# Mutating a nanobody against a YopX domain protein

The target was a YopX protein domain-containing protein from Aliiroseovarius.

Target sequence: MQVSLSKIINSSTFECSLGSFSAQLIGAKSYNVGDFFELDTTEVFERDLNLFQSVDEPGIIWDGERNWLTGILENILDRDTAILRIHDSQLLFEYSGSLVGFKDLPVSLMAMRLQLFPIEY

Starting nanobody, numbered sequentially along the chain: EVQLVESGGGLVQPGGSLRLSCTTSTSSRLIRLWGWYRQAPGKQRELVASIFHYGGTKYADSMKGRFTISRDNARNTVFLEMNNLTTEDTAVYYCNALVRVDAYNLALYWGQGTQVTVSS

Structure prediction before any mutation:
Amino acid sequence: MQVSLSKIINSSTFECSLGSFSAQLIGAKSYNVGDFFELDTTEVFERDLNLFQSVDEPGIIWDGERNWLTGILENILDRDTAILRIHDSQLLFEYSGSLVGFKDLPVSLMAMRLQLFPIEY
Amino acid sequence: EVQLVESGGGLVQPGGSLRLSCTTSTSSRLIRLWGWYRQAPGKQRELVASIFHYGGTKYADSMKGRFTISRDNARNTVFLEMNNLTTEDTAVYYCNALVRVDAYNLALYWGQGTQVTVSS
Repeated sequence: MQVSLSKIINSSTFECSLGSFSAQLIGAKSYNVGDFFELDTTEVFERDLNLFQSVDEPGIIWDGERNWLTGILENILDRDTAILRIHDSQLLFEYSGSLVGFKDLPVSLMAMRLQLFPIEY
Repeated sequence: EVQLVESGGGLVQPGGSLRLSCTTSTSSRLIRLWGWYRQAPGKQRELVASIFHYGGTKYADSMKGRFTISRDNARNTVFLEMNNLTTEDTAVYYCNALVRVDAYNLALYWGQGTQVTVSS
């Protein structure tokens, strides 16, 4: 999903309008507050990603060890590929567990690792 | 309007090979996910292969390494190389693309399909 950095806390911790997160910056030569990136869960296996039904507020929370992405499971594209809507933004993700019981429900996606990709000009 | 156009389908003998192509009217940098699907008569549409924007690939188990998805981002094109074809591979093959249509939204677009017929 596309995010704009509202704060750079350190080399791996950032803020955007959806909250705070930890991510690896991929392929960027430089970055500034206000720059746009693709935020993604691209190296996720079932052991690195967990999905729960949630009552939490939509957004992204870095808890010091894990990223918690909370929104509505809006769409299931195939057995293990889905779209999470967090406020106005859509995140494409893979999940090796069952998605069927969660469709259209509020969920939290726990991700140990996120990635930021530069947006091509 | 984003458009997807498949090509490369046709008639092939068992054990033969085909390469399918799908070209989009939009820039590949906006594409989050390419997919190839197939639908045989009287059956549900099934995933064949997909390739993510970061280059990761996924295949349905039934393909057993006979099929390869690849892309050419400069030409806004995704490919499906199909080897060791059998009559069970006879289907209409569709490409799709999940496209970033603005800062917030993704939209799924489908091609019209290309027929693959495996027959002796």

All structures and binding outcomes here were predicted by computer rather than measured.

## Round 1: N105S

The mutation N105S shortened a residue in the binder's CDR3 loop that hydrogen-bonded to target R85. The predicted outcome was a decline in binding. Serine only grazed target Q90 and was probably too short to reach R85. The starting design remained the baseline.

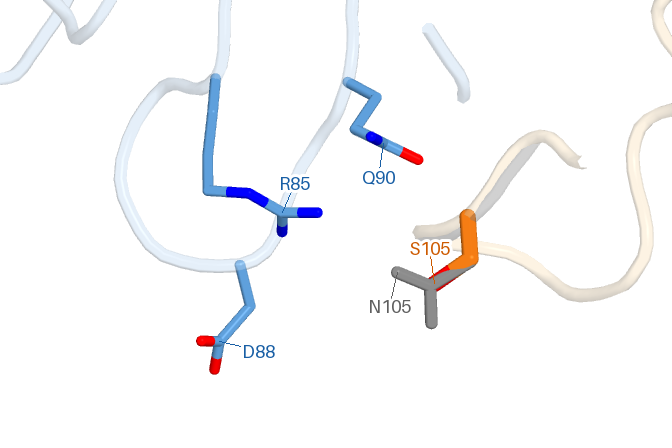
N105S is shown near target R85, D88 and Q90, with the old side chain gray, the new one orange and target residues blue. In every panel, a dashed line is a polar contact in that particular model; the discussion ignores those that don't recur across predictions.

## Round 2: N105G

N105G removed the same side chain, the partner of target R85, altogether. Under this mutation, predicted affinity fell sharply. The glycine could not be placed with confidence, so added flexibility is only a possible explanation.

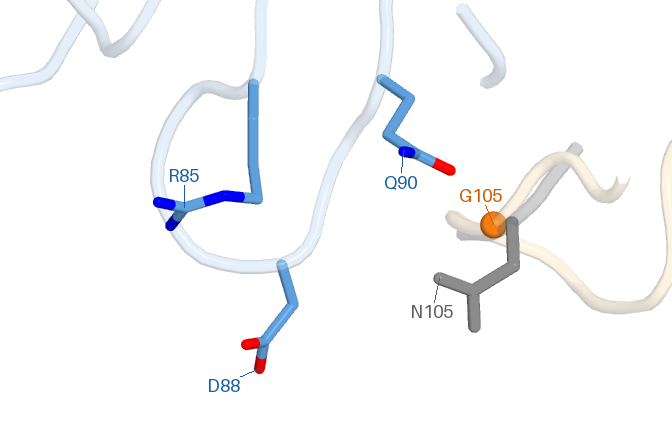
N105G is shown with target R85, D88 and Q90.

## Round 3: G56R

G56R put arginine at a CDR2 position with no steady target contact. It was expected to improve binding. The arginine lay against target E94 and formed a salt bridge with it, suggesting a gain from complementary charge. G56R entered the baseline.

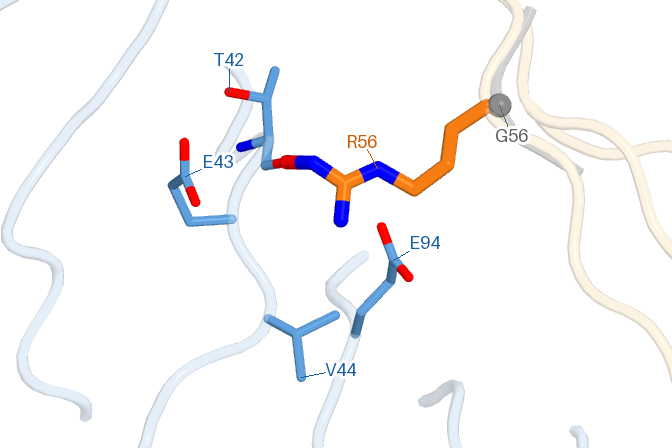
G56R is shown with target T42, E43, V44 and E94.

## Round 4: K58A

K58A truncated a CDR2 lysine that formed salt bridges with target D80 and E94. For this binder, the mutation hindered predicted binding. Alanine made no lasting contact, and the lost charge pairing apparently outweighed a new contact between binder R100 and target Q2.

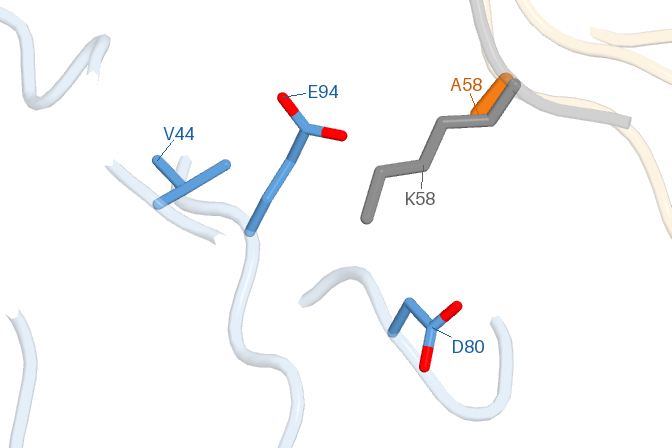
K58A is shown with target V44, D80 and E94.

## Round 5: R100Y

R100Y replaced a CDR3 arginine that formed a salt bridge with target E38. The mutant was predicted to bind about as avidly as the baseline. Tyrosine rested against target Q2 and E38 and hydrogen-bonded to E38 and the M1 backbone, plausibly offsetting the lost bridge. The baseline kept R100.

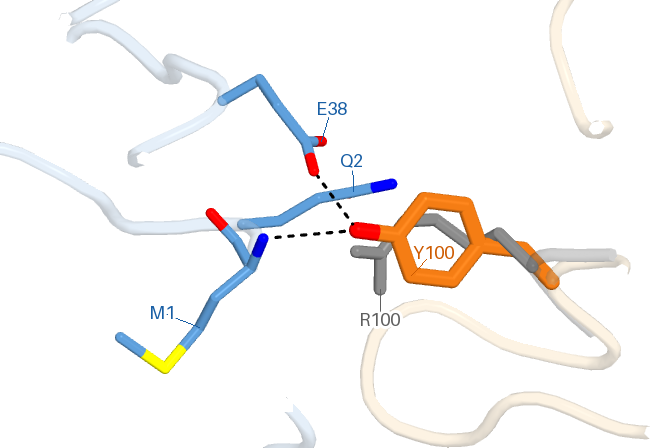
R100Y is shown with target M1, Q2 and E38.

## Round 6: L33S

L33S changed a CDR1 leucine that nestled against target L92. The computed result was weaker binding. Serine scarcely reached L92, probably leaving that hydrophobic side chain less well covered. Elsewhere, target D78 lost its contact with binder L47 and gained a hydrogen bond from binder Y37.

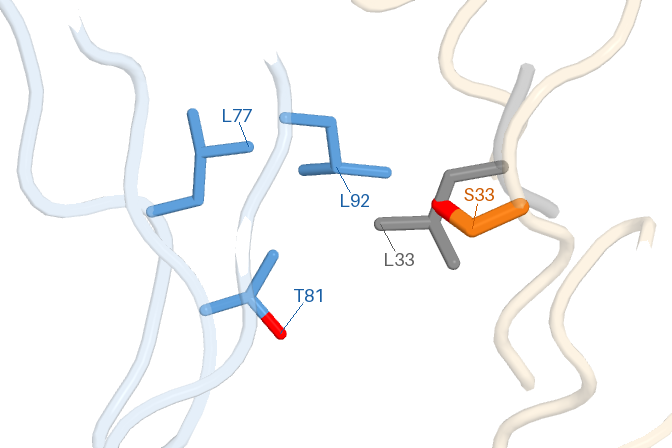
L33S is shown with target L77, T81 and L92.

## Round 7: Y104E and N105S

Y104E and N105S altered neighbors in CDR3. Y104 had leaned on target D88 and S89 and bonded backbone to backbone with Q90, while N105 had bonded to target R85. Under the pair, modelled affinity went down.

Glutamate preserved the backbone bond but sat against target D88, a like charge, and serine again lost R85. Repulsion may have contributed, although N105S had been unfavorable by itself.

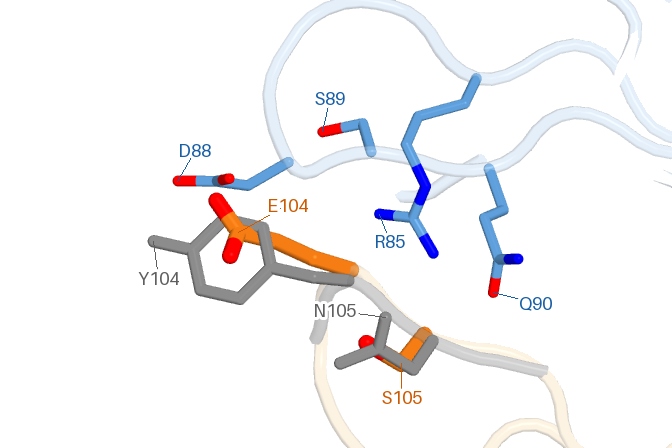
Y104E and N105S are shown with target R85, D88, S89 and Q90.

## Round 8: K58R and L106W

K58R changed the lysine paired with target D80 and E94, and L106W enlarged a CDR3 leucine that touched target Q90 and made a backbone hydrogen bond to it. Together they were expected to weaken binding greatly.

Arginine bridged to target D78 and E94 and bonded to T81. Tryptophan kept the Q90 contacts and also pressed on target E38. Meanwhile, binder R32 lost its bridge to E38, F52 its contact with T81, and Y54 its bond to E94. The bulky ring may have unsettled the interface, but neither mutation was tested alone.

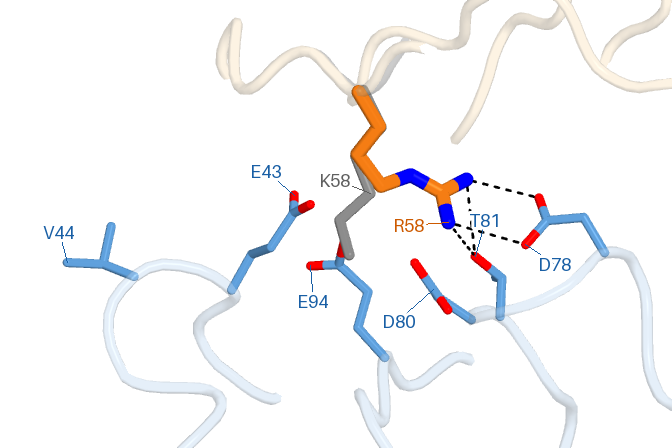
K58R is shown with target D78, D80, T81 and E94.

## Round 9: F52N and Y54F

F52N and Y54F changed aromatic residues in CDR2. F52 had covered target T81, L92 and E94, while Y54 had touched target T42 and F117 and hydrogen-bonded to E94. The pair hindered binding in the model.

N52 offered only a hydrogen bond to target E94. F54 lost its bond to E94 but lay against target D40, T42 and F117. Loss of the broad nonpolar surface at binder position 52 was a plausible cause, though not an isolated one.

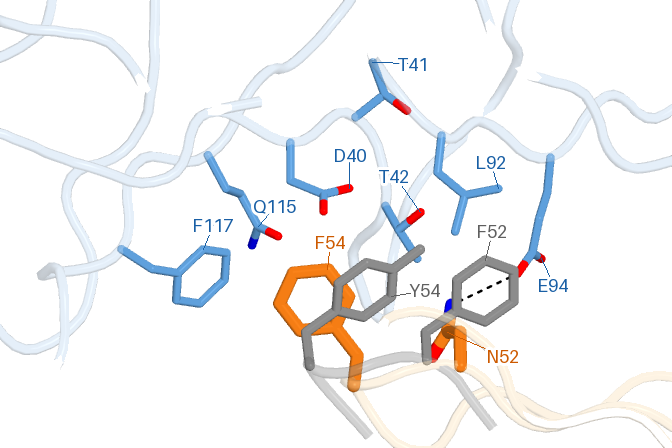
F52N and Y54F are shown with target D40, T42, L92, E94 and F117.

## Round 10: R100K

R100K exchanged the arginine paired with target E38 for another positive residue. This binder was expected to hold the target about as avidly as the baseline. Lysine kept the salt bridge and hydrogen-bonded to target Q2, apparently serving as an equivalent. R100 was retained.

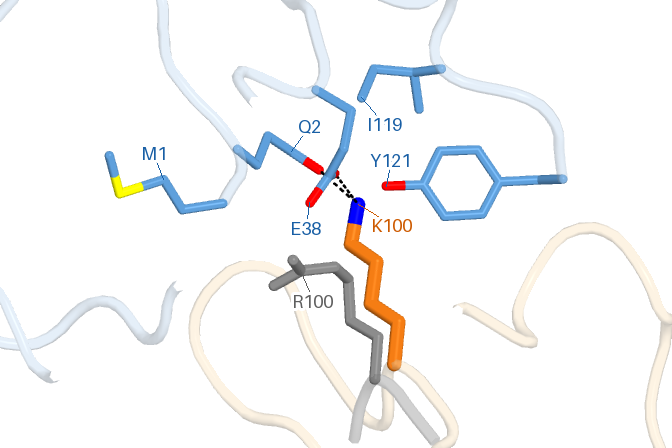
R100K is shown with target M1, Q2 and E38.

## Round 11: F52N and L106I

F52N removed the ring over target T81, L92 and E94, and L106I reshaped the leucine beside target Q90. The predicted outcome was a steep decline in binding.

N52 again bonded to target E94, and binder Y54 switched its hydrogen bond from E94 to target D40. Isoleucine kept the backbone bond to Q90 but leaned on target I83, which binder L98 no longer touched. Packing seemed to have been disturbed in both CDR2 and CDR3.

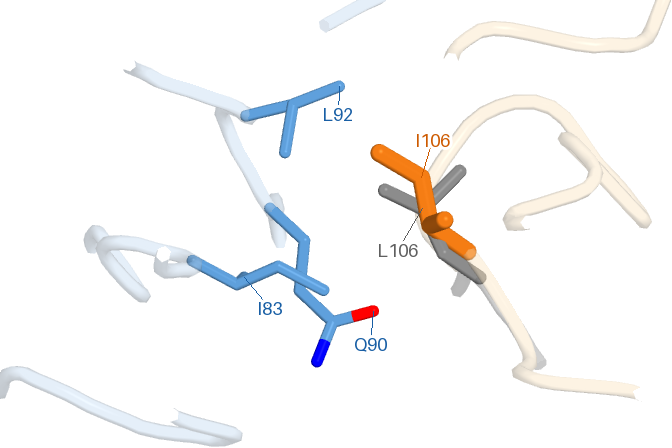
L106I is shown with target I83, Q90 and L92.

## Round 12: Y54H and Y104P

Y54H replaced the tyrosine contacting target T42, E94 and F117, and Y104P the one contacting target D88, S89 and Q90. Under these mutations, computed affinity dropped a long way.

Histidine retained only the F117 contact. Proline still touched D88 and S89 but lost the backbone bond to Q90. Proline has no amide hydrogen and restricts the backbone, which could explain that loss, although either mutation may have driven the decline.

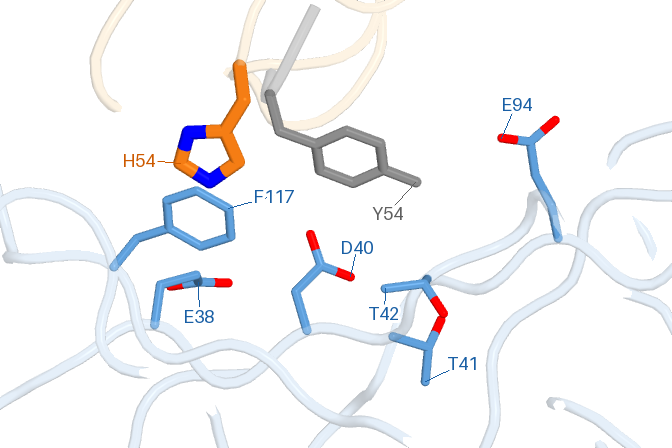
Y54H is shown with target T42, E94 and F117.

## Round 13: Y54R

Y54R replaced the tyrosine that rested on target T42 and F117 and bonded to E94. The mutation was expected to improve binding.

Arginine kept the F117 contact and formed a salt bridge with target D40. A long side chain with a positive tip seemed to suit this spot, even though binder H53 lost its bond to D40 and binder R56 no longer packed against E94. Y54R joined G56R in the baseline.

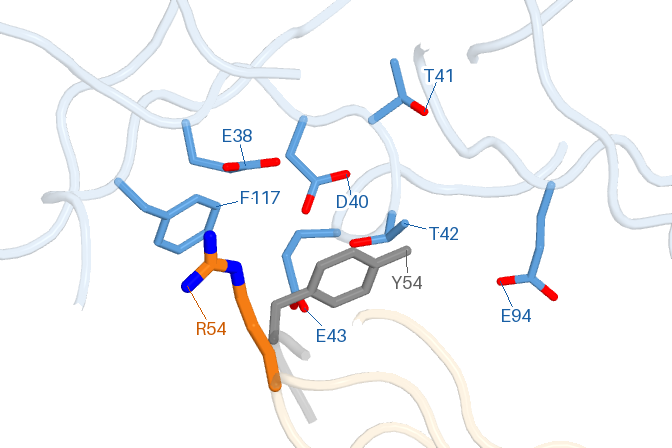
Y54R is shown with target D40, T42, E94 and F117.

## Round 14: R32L and H53K

R32L removed a CDR1 arginine paired with target E38, and H53K replaced a CDR2 histidine that now only brushed target D40. For this binder, the pair helped predicted binding.

Leucine settled against target L92, while lysine just skimmed target E120. Better hydrophobic coverage may have repaid the lost salt bridge, with lysine preserving the net charge, but their contributions could not be separated. Both were carried forward.

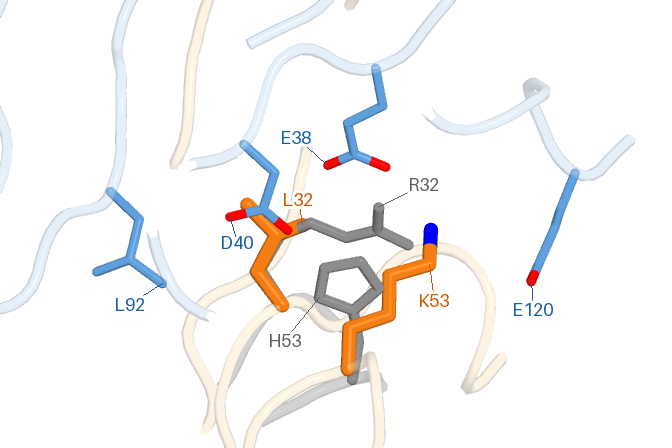
R32L and H53K are shown with target E38, D40, L92 and E120.

## Round 15: L32M and R56S

L32M changed the leucine on target L92. R56S shortened an arginine that now bridged to target E46 and E94 and bonded to the T42 backbone. The mutant was predicted to bind less avidly than the baseline.

Methionine made only glancing contact with target E38 and L92, as did serine with E94. Looser packing, lost charge pairing or both could have been responsible.

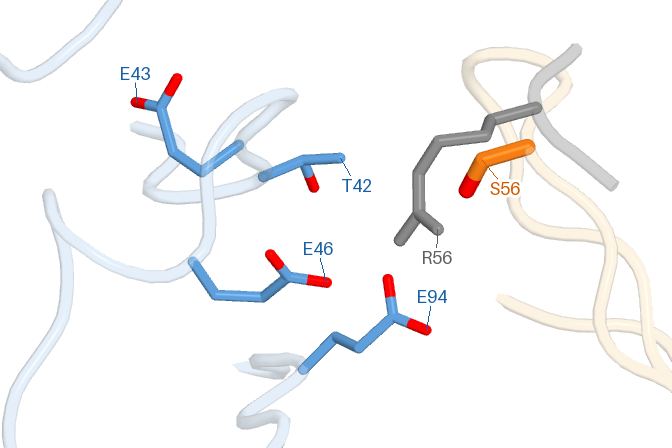
R56S is shown with target T42, E43, E46 and E94.

## Round 16: F52G and R100S

F52G deleted the ring then lying on target T42, L92 and E94, and R100S shortened the arginine touching target Q2. The modelled outcome was a large decline in binding.

Neither new residue held a steady contact. Binder K58 also lost its bridge to target E94, and binder N105 its bond to target R85. This fitted a supporting role for the ring, though R100S may have shared the cost.

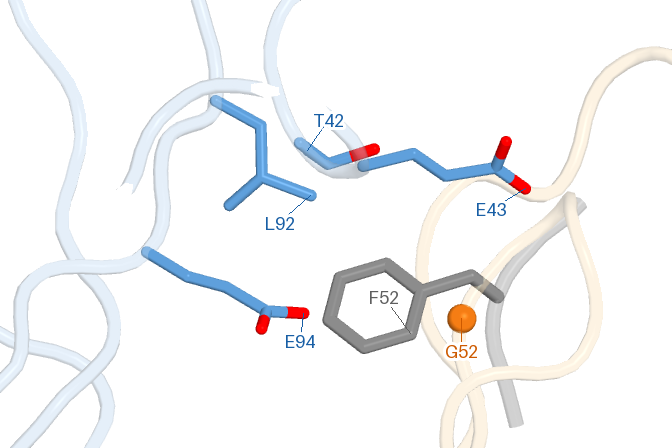
F52G is shown with target T42, E43, L92 and E94.

## Round 17: L32F and N105S

L32F enlarged the leucine on target L92, and N105S shortened the asparagine bonded to target R85. Under this pair, predicted affinity went down.

Phenylalanine lay against target E38 instead of L92, and serine lost R85, only grazing target D88 and Q90. Because N105S was unfavorable alone, the effect of L32F remained uncertain.

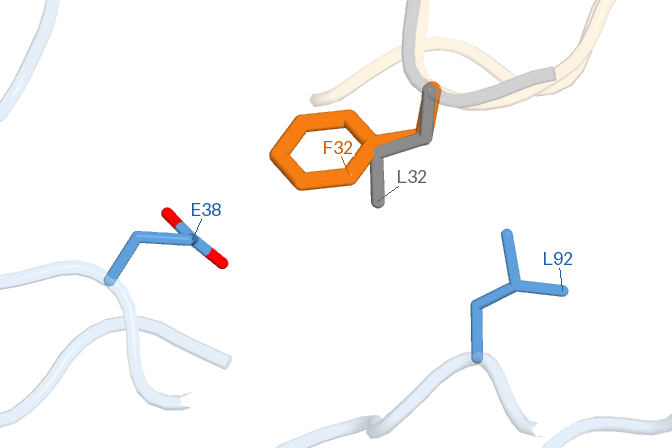
L32F is shown with target E38 and L92.

## Round 18: W34R and K58R

W34R replaced a CDR1 tryptophan with no steady target contact. K58R changed the lysine that now bridged to target D78, D80 and E94 and bonded to T81. The pair was expected to improve binding.

R34 made no steady contact either, and R58 kept only the bridges to D78 and E94. The contacts did not explain the gain, although extra positive charge may have suited the acidic target. Both mutations were kept.

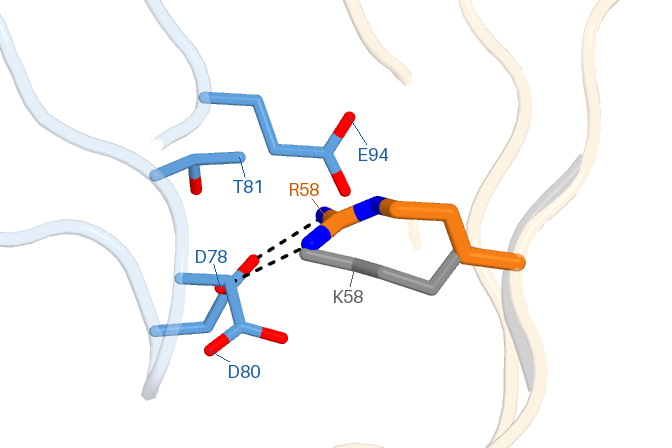
K58R is shown with target D78, D80, T81 and E94.

## The design with R32L, W34R, H53K, Y54R, G56R and K58R

The best design carried these six mutations. Its interface was modelled with confidence, and it was predicted to bind far better than the starting nanobody.

Final sequence: EVQLVESGGGLVQPGGSLRLSCTTSTSSRLILLRGWYRQAPGKQRELVASIFKRGRTRYADSMKGRFTISRDNARNTVFLEMNNLTTEDTAVYYCNALVRVDAYNLALYWGQGTQVTVSS

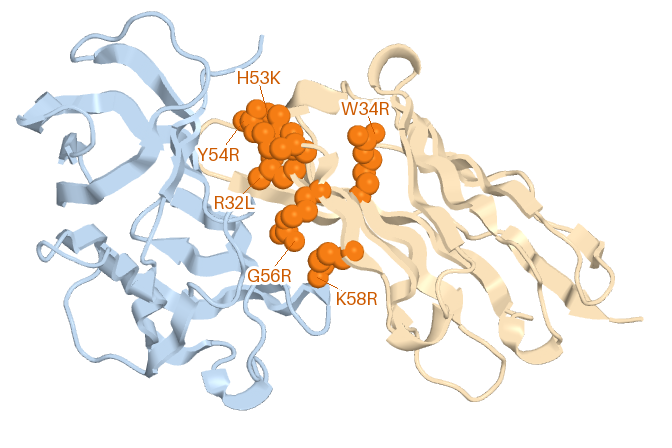
The final complex is shown with the target pale blue, the binder pale orange and the mutated side chains as orange spheres.

## What this target wants from a binder

The predictions favored long, positive side chains in CDR2. In the final model, binder K53 and R54 paired with target E38, R56 with target E94, and R58 with target D78 and E94. Binder position 100 was more permissive, accepting arginine, lysine or tyrosine.

They also favored nonpolar cover for target L92, supplied by leucines at binder positions 32, 33 and 98 and phenylalanine at 52. In CDR3, the favored arrangement kept binder N105 bonded to target R85, with backbone hydrogen bonds linking binder Y104 and L106 to target Q90.

The clearest changes to avoid were small replacements at binder positions 33, 58 and 105. Predicted binding also suffered whenever binder F52 lost its ring, Y104 became glutamate or proline, or L106 became tryptophan or isoleucine, although that evidence came only from paired mutations.